The target was the thiol-disulfide oxidoreductase YkuV from Bacillota.

Target sequence: MRLGQQIPDFDTTCEWLNSEPLLIGDKPTCFHFWSISCVLCKQAMPHFINLCIEYKSKVQFISVHTPLSDTDNNLLEINKVVEEQELKVPIAVDHNESISDAFQVTYVPAYYVFDEFGKLRHIQRGKTNLNMLEKNILRMI

Starting nanobody, numbered sequentially like the target: QLQLVESGGGLVQAGGSMRLSCAASRNISYLLLGWHRQAPGKQRELVAKIRVRLTHYADSVKGRFTISRDNTKNTVYLQMNSLKVEDTAVYYCAADDRSEPEDYWGQGTQVTVSS

All structures and binding effects described here were computed, and none was measured.

The first design carried Arg98→Trp in the binder's CDR3 and ranked lower than the start. Arginine had formed a salt bridge with target Glu97, rested against Leu68 and hydrogen-bonded to the backbone of Pro67 and Thr106, while its own backbone paired with that of Val108. Tryptophan could not supply the charge, and the complex had no reliable pose.

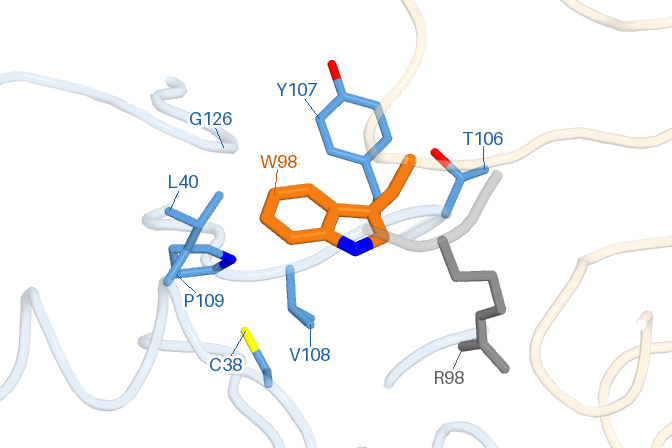
Arg98→Trp laid onto the earlier pose, with the old side chain gray, the new one orange and target residues, including Thr106, Tyr107 and Val108, blue. Here and below, any dashes link polar atoms that lie close in one sampled model; the text goes by what most predictions agree on, which may be fewer bonds.

With Arg98→Ser, predicted affinity fell relative to the start. No dependable binding geometry emerged, but serine was presumably too short to replace arginine's side-chain bonds to the target.

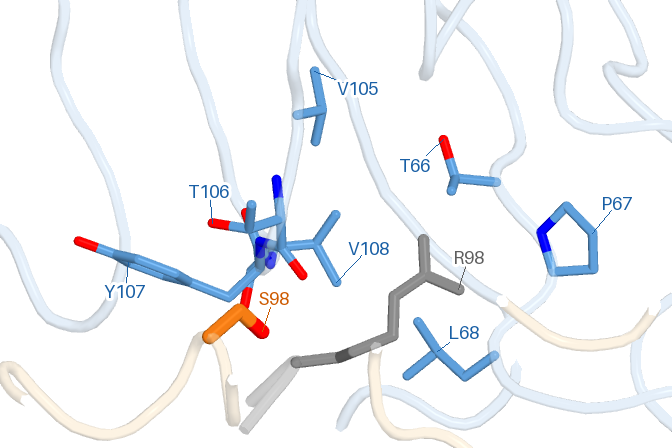
Arg98→Ser overlaid on the earlier pose, with target Pro67, Leu68 and Thr106.

Asp96→Ile in CDR3 ranked higher and became the running best. Aspartate had made no lasting contact, whereas isoleucine lay against target Tyr107, and binder Asp103 gained a hydrogen bond to the same tyrosine. A nonpolar side chain probably suited the aromatic ring better than a carboxylate did.

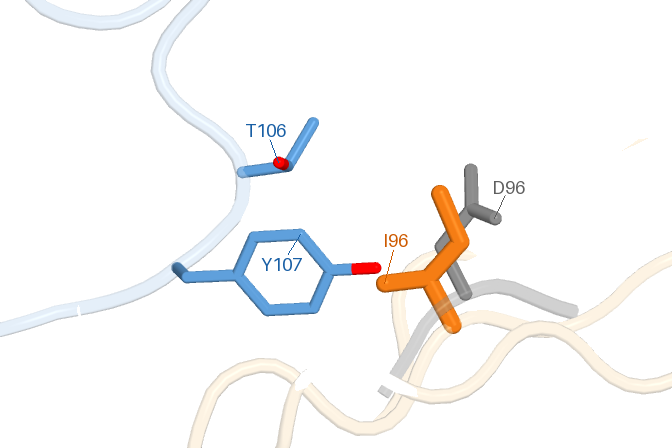
Asp96→Ile beside target Thr106 and Tyr107.

On the Ile96 background, Leu54→Arg in CDR2 made predicted affinity fall sharply. Leucine had nestled against target Glu97 and Asp101, and the arginine design could not be placed with confidence. A positive charge near two acids was apparently no substitute for leucine's fit.

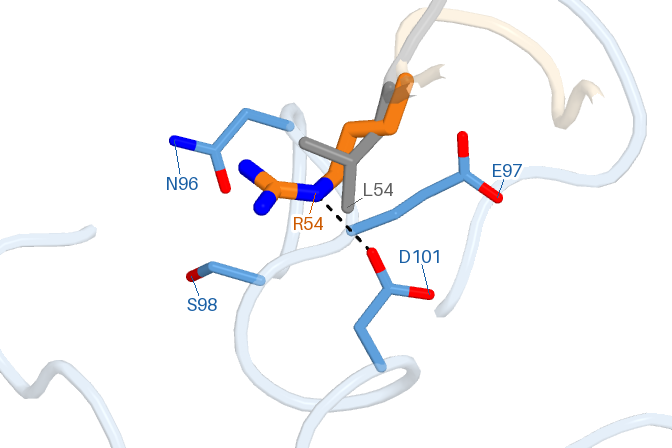
Leu54→Arg with target Asn96, Glu97, Ser98 and Asp101.

Arg51→His, also in CDR2, ranked far below the running best. Arginine had formed salt bridges with target Glu97 and Asp101, touched Ser100 and hydrogen-bonded to the Val105 backbone. Histidine, shorter and mostly neutral, seemed unable to span these partners, although the pose was too uncertain to confirm that.

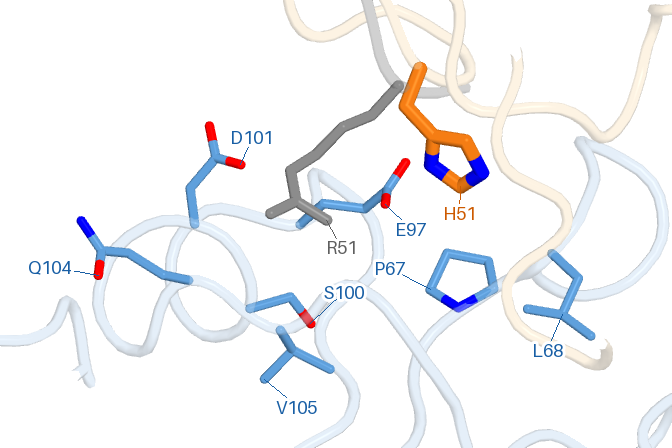
Arg51→His among target Glu97, Ser100, Asp101 and Val105.

Predicted affinity fell steeply with Leu54→Val, and no trustworthy pose remained. Valine kept the nonpolar character but was one carbon shorter and branched nearer the backbone. Together with the arginine result, this suggested that contact with target Glu97 and Asp101 depended on leucine's length and shape.

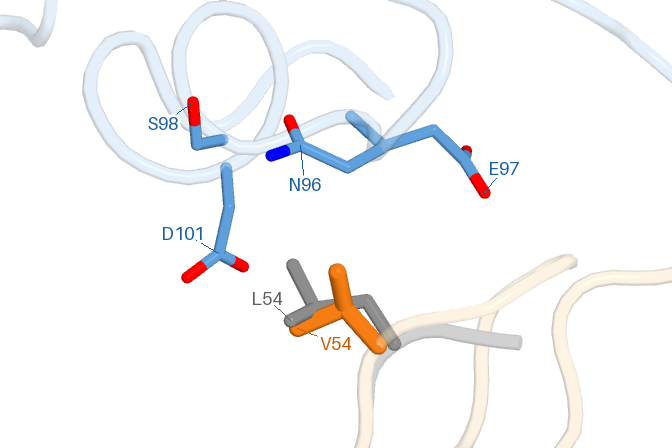
Leu54→Val next to target Glu97 and Asp101.

The Arg51→Tyr design ranked much lower than the running best. Its contacts could not be assigned reliably. Tyrosine could donate a hydrogen bond, but its rigid, neutral ring was probably a poor replacement for a cation paired with both target acids.

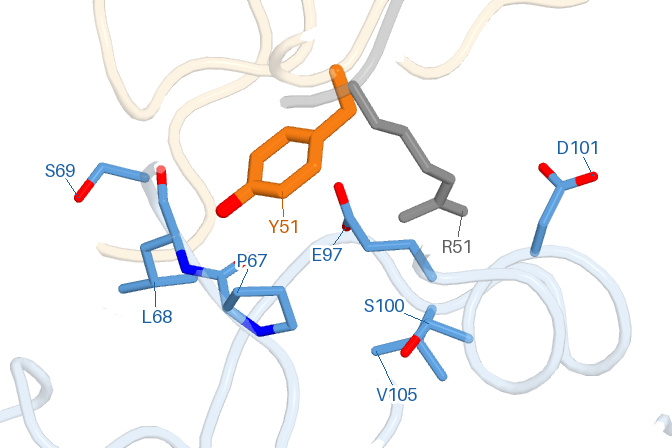
Arg51→Tyr superimposed on the earlier pose, near target Glu97, Asp101 and Val105.

With Tyr30→Asp in CDR1, predicted affinity rose, and the mutation joined Ile96 in the running best. Tyrosine had leaned on target Leu68 and Ser69, which aspartate only grazed, while binder Arg98 gained a hydrogen bond to the Leu68 backbone. Removing the ring may have let Arg98 settle against this loop, since aspartate's own contacts did not explain the gain.

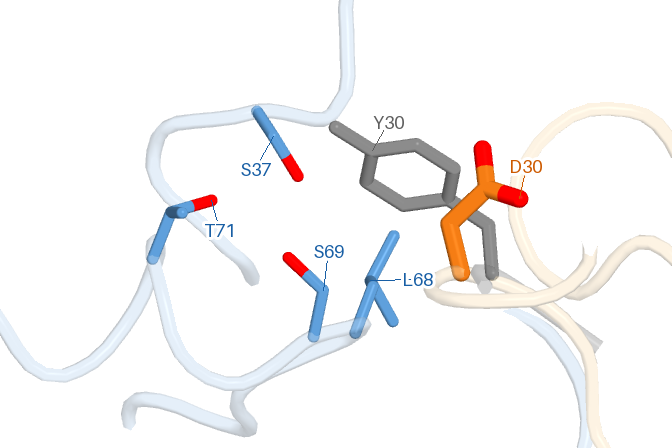
Tyr30→Asp with target Ser37, Leu68, Ser69 and Thr71.

Arg51→Tyr was then tested with Asp30 present, and predicted affinity fell a long way. In the running best, arginine still held target Glu97, Asp101 and the Val105 backbone. Tyrosine again left the pose unresolved, consistent with a continuing need for that network.

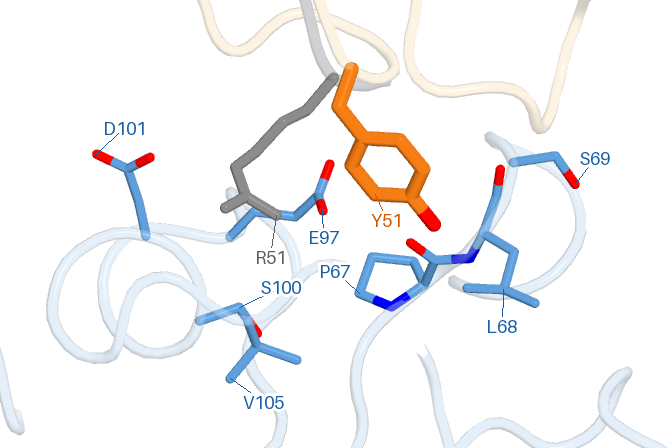
Arg51→Tyr laid onto the Asp30 design's pose, with target Glu97, Ser100 and Asp101.

On the same background, Arg98→Trp ranked far lower. Arginine by now bonded to the backbone of both target Pro67 and Leu68, besides pairing with Glu97. The tryptophan design had no convincing pose, and an indole with a single hydrogen-bond donor was unlikely to satisfy all these acceptors.

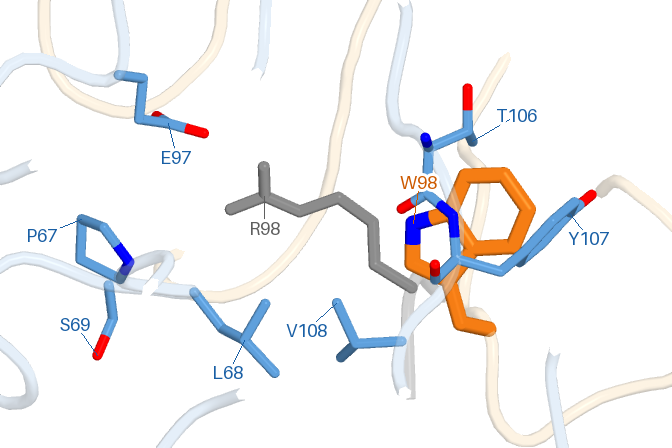
Arg98→Trp placed on the Asp30 design's pose, beside target Pro67, Leu68 and Glu97.

Arg98→Val brought a large fall in predicted affinity and left the binding mode uncertain. A small nonpolar side chain had neither the reach nor the charge to engage target Glu97, which suggested that excess bulk was not the only problem at this position.

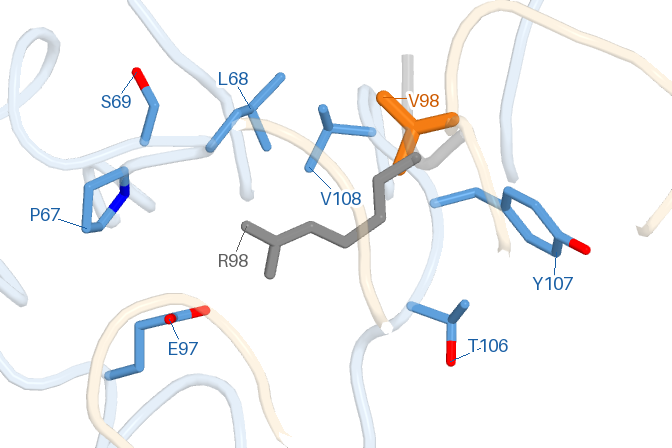
Arg98→Val overlaid on the earlier pose, with target Leu68, Glu97 and Thr106.

Ser99→Arg in CDR3 left the ranking about level, so serine stayed. Serine had touched target Cys38, whereas arginine hydrogen-bonded to the side chain and backbone of Ser37 and lay against Leu68. The new bonds may have been offset by the lost contact and the cost of ordering a flexible side chain.

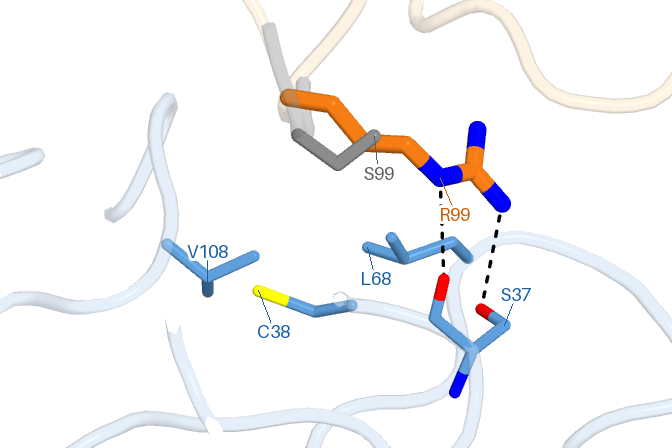
Ser99→Arg among target Ser37, Cys38, Leu68 and Val108.

Pro101→Met in CDR3 ranked far higher and was carried forward with Asp30 and Ile96. Proline had contacted only target Tyr107, while methionine kept that contact and extended to Arg125 on a target strand. The longer, pliable side chain probably buried more surface, and releasing proline's backbone constraint may also have helped.

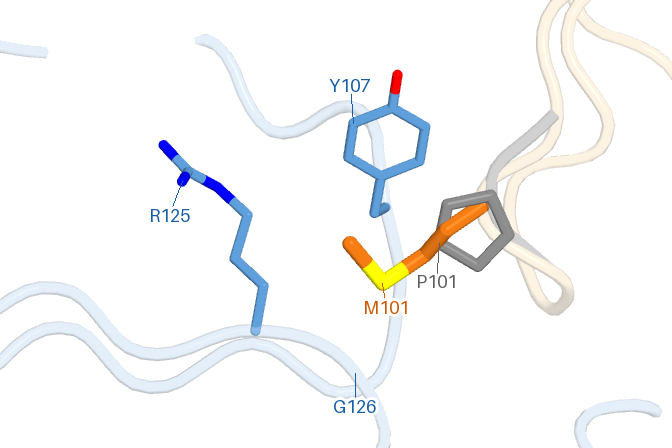
Pro101→Met beside target Tyr107, Arg125 and Gly126.

Predicted affinity rose with His56→Asn in CDR2, and this design became the running best. In the preceding best, histidine had only brushed target Asp101, whereas asparagine hydrogen-bonded to it. The compact amide apparently presented its donor to the carboxylate in a better geometry.

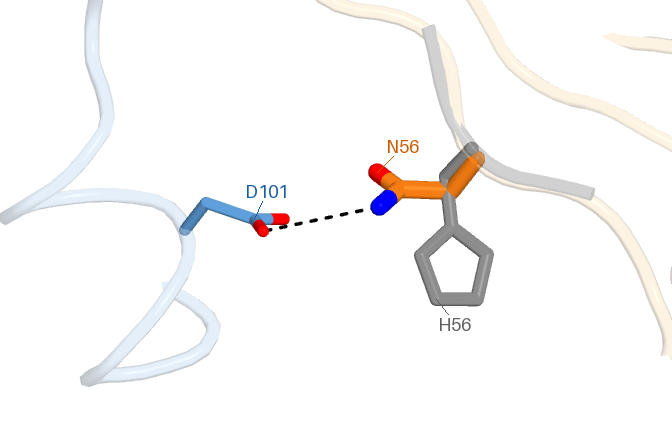
His56→Asn next to target Asp101.

Arg51→His, made with Met101 and Asn56 in place, ranked much lower. Histidine touched target Leu68 and hydrogen-bonded to Glu97, but both salt bridges and the bond to the Val105 backbone were gone. Binder Val52 also lost its contacts with target Leu68 and Glu97, and binder Arg98 its bond to Pro67. New links from binder Lys49 to target Asp101, and from binder Arg53 to target Asn96 and Glu97, evidently did not compensate.

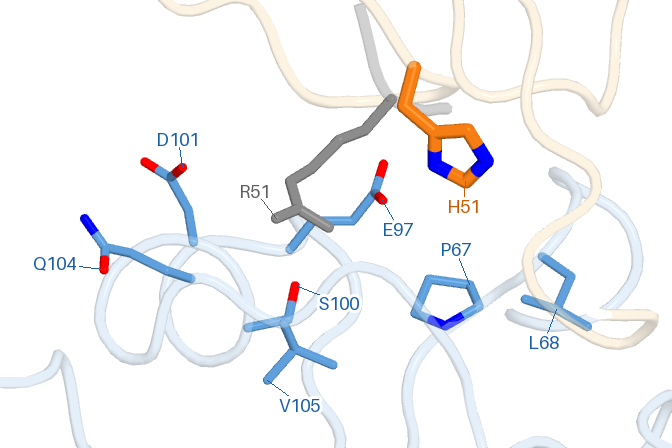
Arg51→His with target Leu68, Glu97, Asp101 and Val105.

For Arg98→Met, predicted affinity fell below that of the running best. Methionine preserved the backbone pairing with target Val108 and lay along Leu68, Val105 and Thr106, but gave up the Glu97 salt bridge and the bonds to Pro67 and Leu68. Binder Arg51 also lost its salt bridge to Glu97. Binder Lys49 and Arg51 gained contacts with target Asp101, and binder Arg53 with Glu97, yet the missing guanidinium group seemed to matter more.

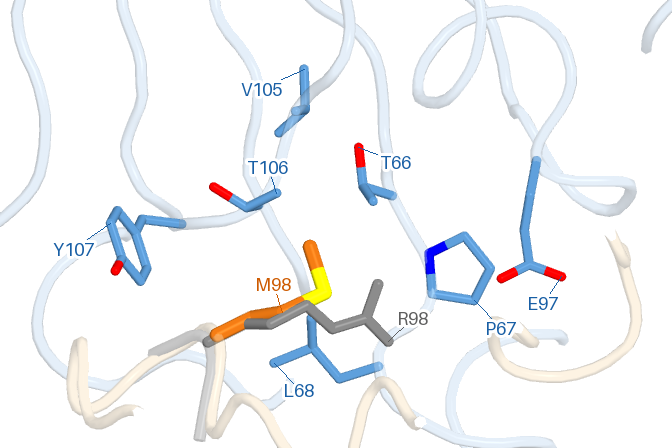
Arg98→Met among target Leu68, Glu97, Val105 and Thr106.

The Arg98→Phe design ranked far lower and yielded no credible pose. Phenylalanine's ring offered neither a charge for target Glu97 nor donors for the backbone of Pro67 and Leu68, which probably accounted for part of the loss.

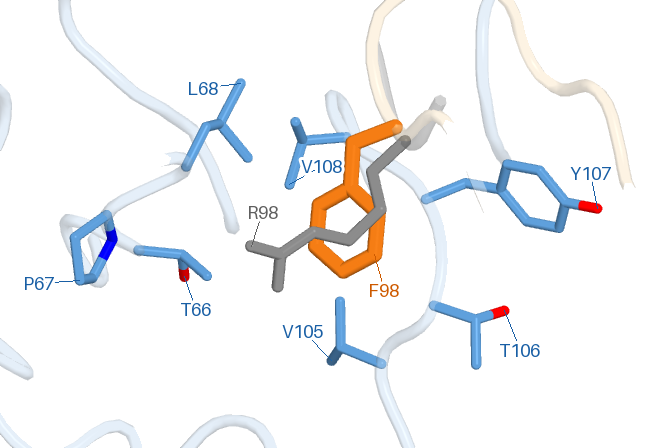
Arg98→Phe near target Pro67, Leu68, Thr106 and Val108.

The best design overall combined Tyr30→Asp, His56→Asn, Asp96→Ile and Pro101→Met. It ranked far higher than the start, and its interface was predicted with confidence.

Final nanobody: QLQLVESGGGLVQAGGSMRLSCAASRNISDLLLGWHRQAPGKQRELVAKIRVRLTNYADSVKGRFTISRDNTKNTVYLQMNSLKVEDTAVYYCAAIDRSEMEDYWGQGTQVTVSS

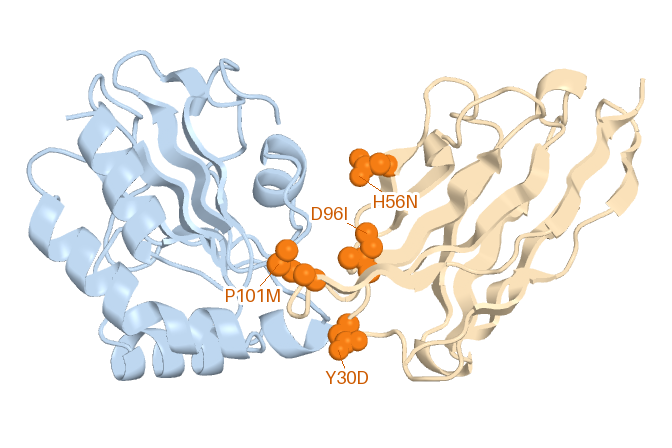
The final complex, with the target pale blue, the binder pale orange and the side chains that differ from the start as orange spheres.

Against YkuV, the predictions favored a binder anchored by two arginines: Arg51 bridging target Glu97 and Asp101, and Arg98 joining Glu97 to the backbone of Pro67 and Leu68. Around the target's acids, they preferred leucine at binder position 54 and a compact hydrogen-bond donor at 56. Binder Val52 lay along the target loop from Pro67 to Asp70 and binder Arg53 paired with Asp70, though neither was varied. Near target Tyr107, nonpolar side chains were favored, with binder Ile96 also reaching target Thr106, Met101 extending to Arg125 and Gly126, and binder Asp103 adding a hydrogen bond to the tyrosine. Aspartate was preferred to bulky tyrosine at binder position 30, while arginine at 99 brought no net gain. The mutations to avoid, by these predictions, were aromatic, small or nonpolar replacements for either anchoring arginine, and a shorter or positively charged side chain in place of Leu54.